Our target is a DUF551 domain-containing protein from Caudoviricetes.

Here is the target sequence: MEYISVKERLPKDNRFRHVMCVDGVNICFYEEFGQVWLCREHNSVYNVVSWQELPDEVEVNISM

And here is the starting minibinder: SPEEDEAAAEEFLKEIDEIAEMVEKAESPEAIDTLFKIGLGLMKQMKNTLKSPRNRERLREASAKLRALMQKKKQALKAAAQ

Predicted structure:
Amino acid sequence: MEYISVKERLPKDNRFRHVMCVDGVNICFYEEFGQVWLCREHNSVYNVVSWQELPDEVEVNISM
Amino acid sequence: SPEEDEAAAEEFLKEIDEIAEMVEKAESPEAIDTLFKIGLGLMKQMKNTLKSPRNRERLREASAKLRALMQKKKQALKAAAQ
């Protein structure tokens, strides 16, 4: 559940993440070229302080 | 090269203008969502192609204006559908 400061590093993909803003939490993704955080409705999310890294993917052996 | 970077920037600006035109003509919020996804793809291309800080800033600003247009149009379309 650790949050990473935006001053330390930013995400490199467009996956949605839980973020901590000055005024609360949100769910948004970082668009690297535009340098903006965008929510599911595509609105800008301002004052993002920190963000949660996504869990590592777990390889699932599927019998087919 | 600086010449290739400038040519790419001009082409991206043209593509942004074309998307903006489609946004103005969109008839549903869903069409805006589709155009937004196309715009995200274009931003990935800009990230990988443009090297000049000046040209990156030009296209960042143009992209921000396009997103604002999309948001305004989407809100108007949602209000009309109620």

All the structures, and the effects of every sequence change, are inferred from computer predictions rather than measured.

We begin with E15L/K44R. The binder's E15 sits on helix 1 and its K44 on helix 2, and neither is in steady contact with the target. Together, the mutations are predicted to disfavor binding. Neither new side chain settles against the target, so the contacts don't explain the loss. The starting design remains our best so far, which I'll call the incumbent.

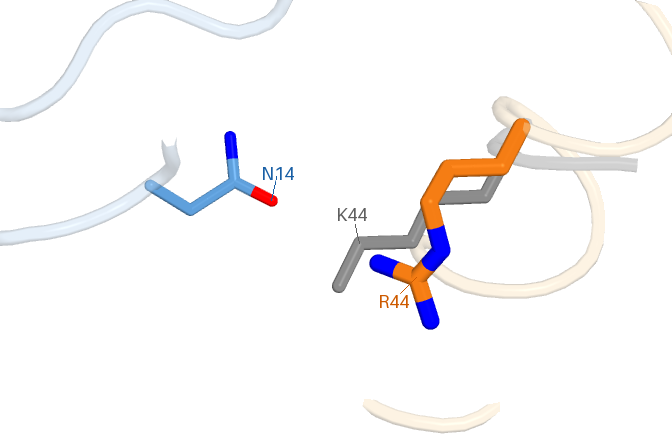
Here is K44R near target N14, with the old side chain in gray, the new one in orange and the target in blue. Dashes in these pictures mark polar contacts in a single prediction; the text follows the consensus of the predictions, so the two can differ.

Next comes M70L on helix 3, where the methionine has no lasting contact with the target. Owing to this mutation, the modelled complex strengthens, and the variant becomes the incumbent. The leucine has no steady partner either, but the contacts around it shift. Binder R67 now rests against target V36, and binder Q71 hydrogen-bonds to target S44 and the backbone of target H42, while binder F36 loses touch with target L38. The leucine may act indirectly, by adjusting how helix 3 sits.

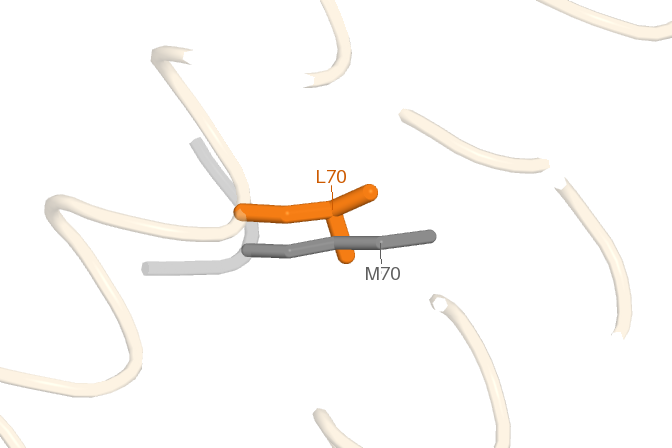
This is M70L, with no target residue close enough to be drawn.

Now take R60I, also on helix 3. The arginine hydrogen-bonds to the backbone of target F33 and lies against target Q35. Note that this mutation is expected to weaken the complex greatly, so we keep the incumbent. The variant cannot be placed on the target with confidence. An isoleucine side chain donates no hydrogen bonds, and losing that link to the backbone is a likely cause.

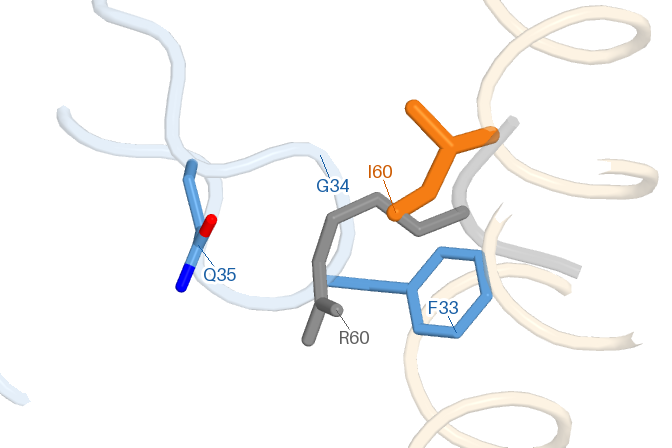
R60I is shown with target F33, G34 and Q35.

One position earlier we have L59I, at a leucine that presses against target F33. In terms of predicted binding, this makes the binder far inferior to the incumbent, and no reliable complex emerges. The two side chains are equal in size and both hydrophobic, but isoleucine branches closer to the backbone. That may spoil the fit against the aromatic ring, or suit the helix less well.

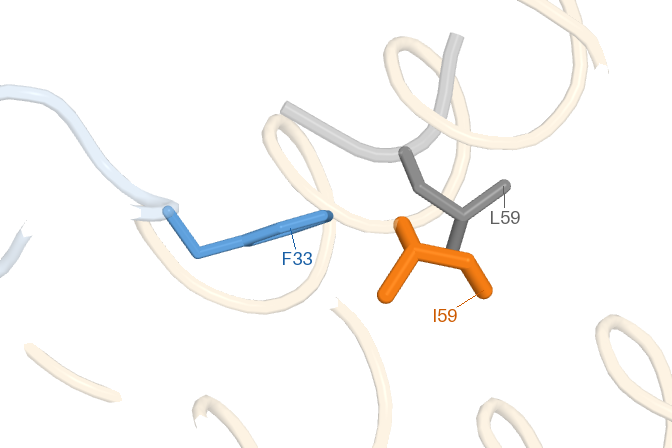
L59I appears beside target F33.

On helix 2, consider K47Y. The lysine lies along target E32 and F33 and forms a salt bridge with that glutamate. What happens to predicted binding is that it drops sharply below the incumbent's, leaving no trustworthy arrangement to inspect. Lysine probably does two jobs here, offering a flexible hydrocarbon stem to the ring and a positive tip to the acid. A bulky, neutral tyrosine cannot do both.

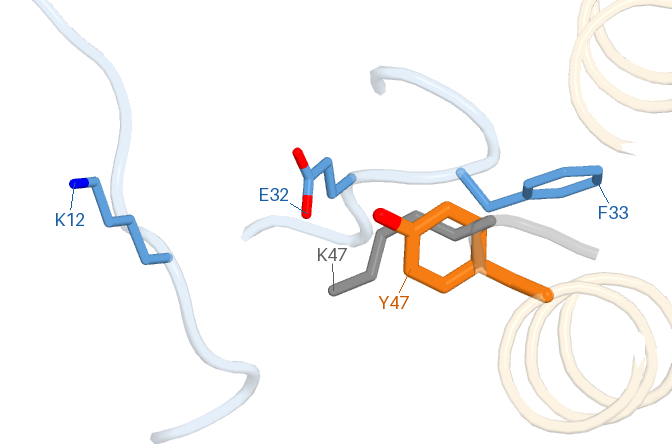
K47Y is drawn with target K12, E32 and F33.

Staying on helix 2, we try F36D, where the phenylalanine leans on target H42. This mutation within the binding region is predicted to strongly disfavor binding, and the incumbent stands. The binder's position becomes uncertain. I would infer that the histidine needs a broad surface to rest on, which a small, charged aspartate does not supply.

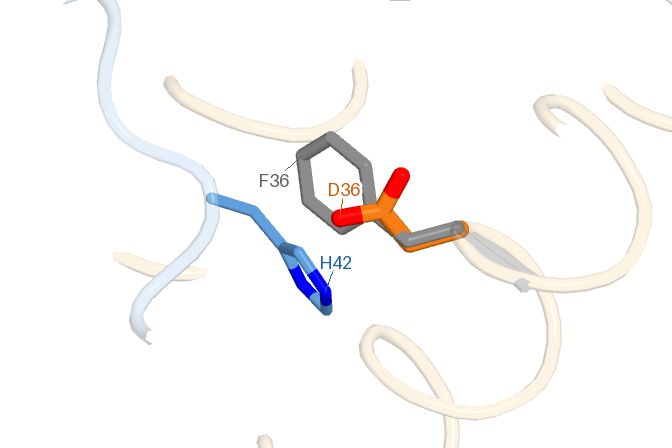
F36D is shown by target H42, with the variant laid onto the earlier design's pose.

The next variant is R56I/Q71E, both on helix 3. R56 rests on target F33, while Q71 hydrogen-bonds to target S44 and the backbone of target H42. Owing to the pair, the computed complex weakens, and neither is kept. I56 only grazes target F33, which binder R60 now lies against. E71 bonds to both the side chain and backbone of target S44, but no longer to H42. Glutamate lacks glutamine's hydrogen-bond donor, which might matter, though we cannot separate the two mutations.

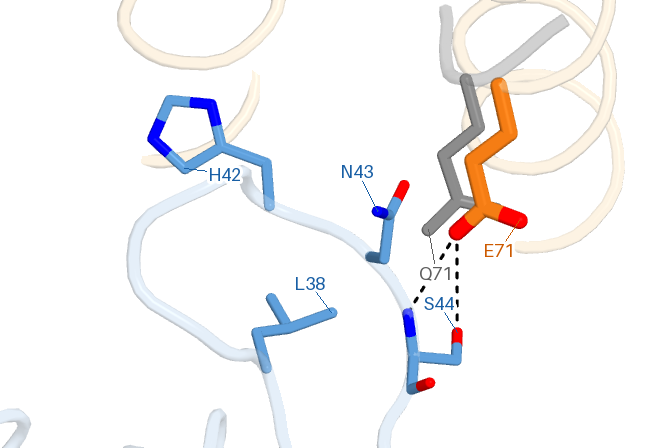
Here is Q71E among target L38, H42, N43 and S44.

We return to position 60 with R60F, again replacing the arginine that bonds to the backbone of target F33 and touches target Q35. Note that this is expected to leave the complex much weaker than the incumbent's. There is no dependable model of the new contacts. With a branched side chain and an aromatic one faring alike, hydrophobic bulk seems no substitute for arginine's reach and hydrogen bond.

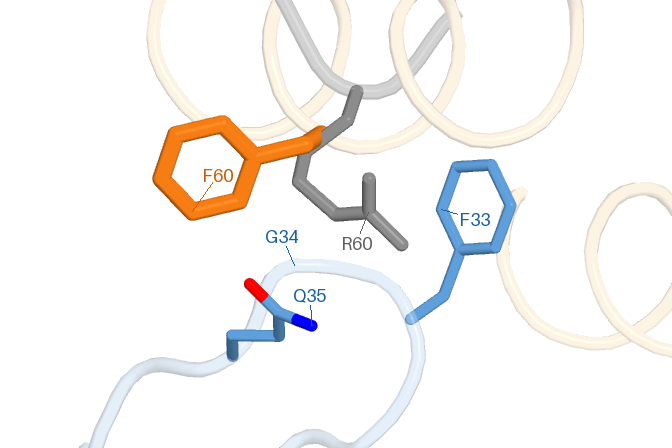
R60F is laid onto the earlier design's pose, next to target F33, G34 and Q35.

Further along helix 3 is K74R. The lysine hydrogen-bonds to the backbone of target E41. In terms of predicted binding, this mutation makes the binder superior to the incumbent, so we carry it forward with M70L. The arginine itself only brushes target E41 and H42. Meanwhile, binder D33 goes from simply touching target H42 to hydrogen-bonding with it, and that bond may be the source of the gain.

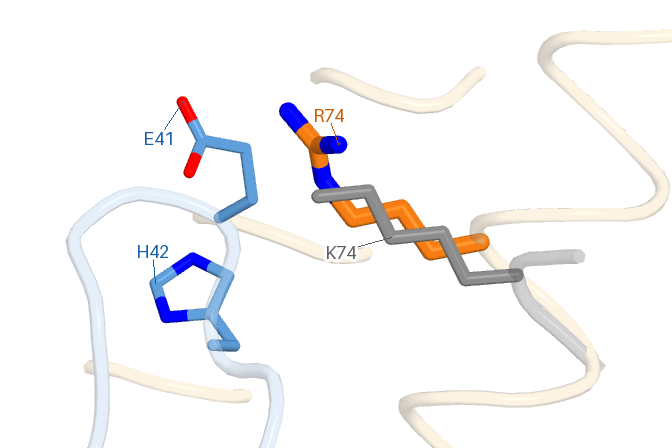
K74R is seen with target E41 and H42.

Now for K44R/R56V. On helix 2, K44 has no regular partner, and on helix 3, R56 lies against target F33. What happens to computed binding is that it stays about where it was, so the incumbent is unchanged. R44 gains a hydrogen bond to target N14, while V56 hardly reaches target F33. A gain and a loss may cancel, or both may matter little.

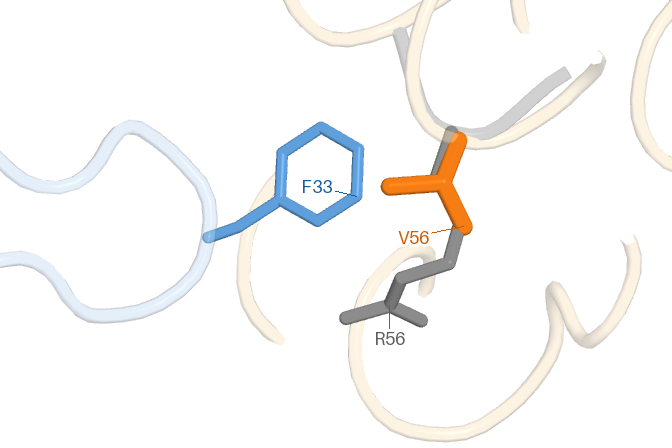
This view shows R56V and target F33.

Then comes G39N/R56V. The glycine, on helix 2, makes no consistent contact, and the arginine is still the one against target F33. This pair is predicted to favor binding, and both mutations join the incumbent. N39 finds no steady partner and V56 just skims target F33, but binder L40 now also meets target N14. A small adjustment of helix 2 is plausible. Since neither mutation is tested alone, the credit belongs to the pair.

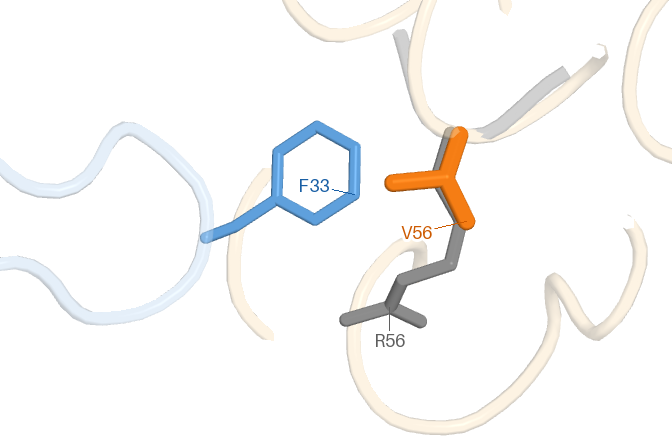
R56V is shown in this variant, again beside target F33.

Next is M43R on helix 2, where the methionine nestles against target E31 and F33. Owing to this mutation, the predicted complex weakens, and we keep the methionine. Yet the arginine retains both contacts and adds a salt bridge to target E31, and binder R60 picks up contact with target F33. The contacts alone don't account for the result. Perhaps tucking a charge beside the ring costs more than the salt bridge returns.

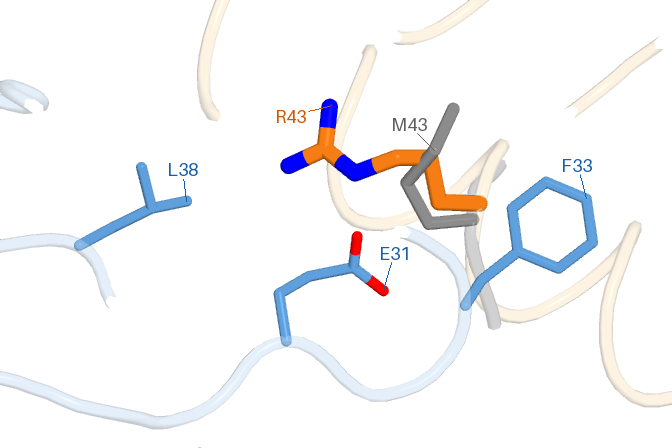
M43R is drawn with target E31, F33 and L38.

Back on helix 3, Q71I replaces the glutamine that bonds to target S44 and the backbone of target H42. Note that the complex is expected to be far weaker than the incumbent's. The isoleucine sits against target H42 and N43, but both hydrogen bonds are gone. Binder R67 also loses target V36, although binder V56 and R60 gain contact with target F33 and G34, respectively. Nonpolar contact apparently cannot replace hydrogen bonds to this polar loop.

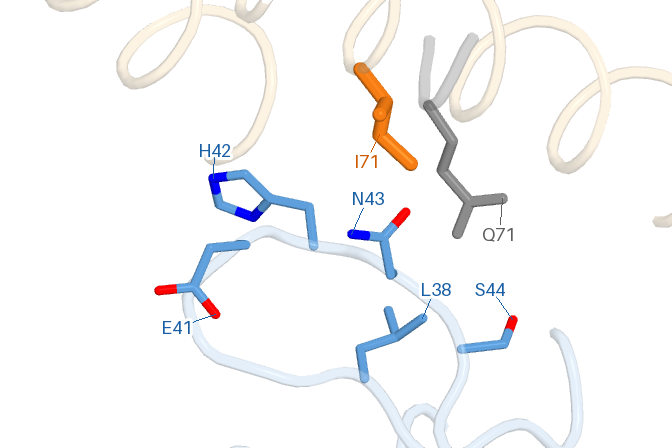
Q71I appears among target L38, E41, H42, N43 and S44.

With R74K, we restore the original lysine in place of an arginine that only lightly touches target E41 and H42. In terms of modelled binding, this makes the binder inferior to the incumbent. The lysine forms both a backbone hydrogen bond and a salt bridge with target E41, while binder L40 loses target N14. Both comparisons at this position favor arginine despite its sparser contacts, possibly because it lets the rest of the interface sit better.

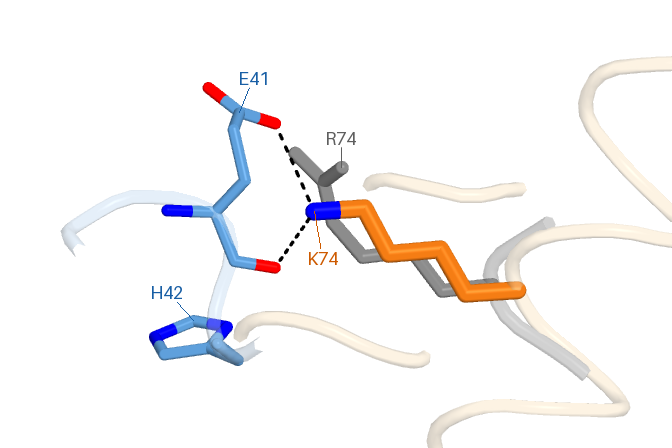
R74K is shown alongside target E41 and H42.

Now Q71D, at the same glutamine that links helix 3 to target H42 and S44. What happens to predicted binding is that it falls far below the incumbent's, with no convincing placement on the target. Aspartate is polar, but shorter and without a side-chain donor. Taken with the glutamate and isoleucine variants, this suggests that the site needs both glutamine's length and its amide.

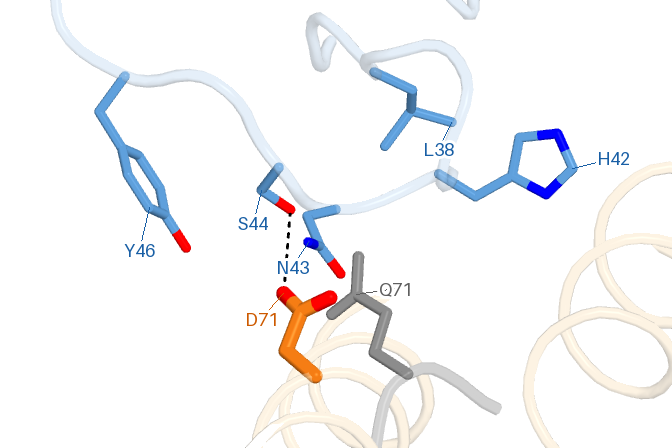
Here is Q71D with target L38, H42, N43, S44 and Y46.

On helix 2, D33N changes the aspartate that hydrogen-bonds to target H42. This mutation within the binding region is computed to disfavor binding heavily, so the aspartate stays. The asparagine holds no steady contact. Binder L40 loses target N14, binder R67 loses target L38, and binder Q71 loses its bond to target H42. New contacts from binder R60 to target G34 and from binder R74 to target E41 do not compensate. Because the two side chains are so alike in shape, the negative charge probably matters for holding the histidine.

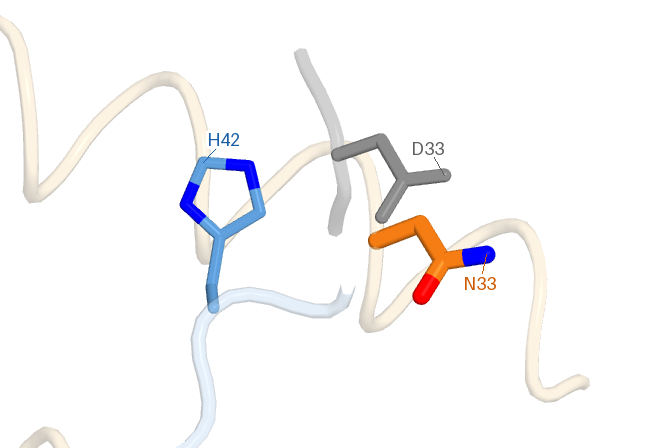
D33N is pictured with target H42.

Also on helix 2, consider D33T/M46W. The aspartate bonds to target H42, and the methionine rests against target F33. Owing to these mutations, the modelled complex weakens greatly relative to the incumbent, and its geometry is too uncertain to read. Threonine removes the charge and tryptophan may crowd the target's ring, so either or both could be responsible.

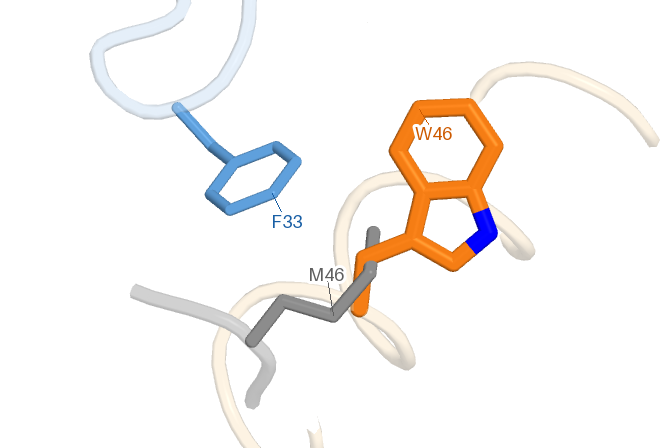
M46W is shown next to target F33.

The best design overall therefore carries G39N/R56V/M70L/K74R. It is predicted to bind far better than the starting design, with a confidently modelled interface.

Here is its sequence: SPEEDEAAAEEFLKEIDEIAEMVEKAESPEAIDTLFKINLGLMKQMKNTLKSPRNVERLREASAKLRALLQKKRQALKAAAQ

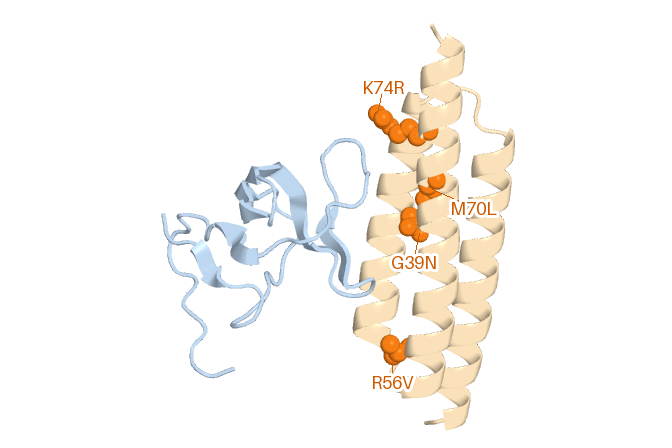
The whole final complex shows the target in pale blue and the binder in pale orange, with side chains that differ from the start as orange spheres.

So what does this target want from a binder? The predictions favor holding it in two places, using helices 2 and 3. The first is target F33, surrounded by binder M43, M46, K47, L50 and L59. Here they favor leucine's particular shape at 59, uncharged methionine at 43, a lysine at 47 that also pairs with target E32, and an arginine at 60 that bonds to the target's backbone.

The second is the loop around target H42. It appears to want an aspartate at binder position 33, an aromatic face at 36 and a glutamine at 71. Between the two places, binder L40 covers target N14 and F29, and binder R67 lies across target V36 and L38. The predictions also favor leucine at 70, arginine at 74, and asparagine at 39 paired with valine at 56, although these touch the target little if at all.

They argue against trading the hydrogen-bonding side chains at 60 and 71 for hydrophobic ones, removing the charge at 33 or 47, or introducing one at 36, 43 or 71. Even a new salt bridge, as at 43 and 74, can come with weaker predicted binding.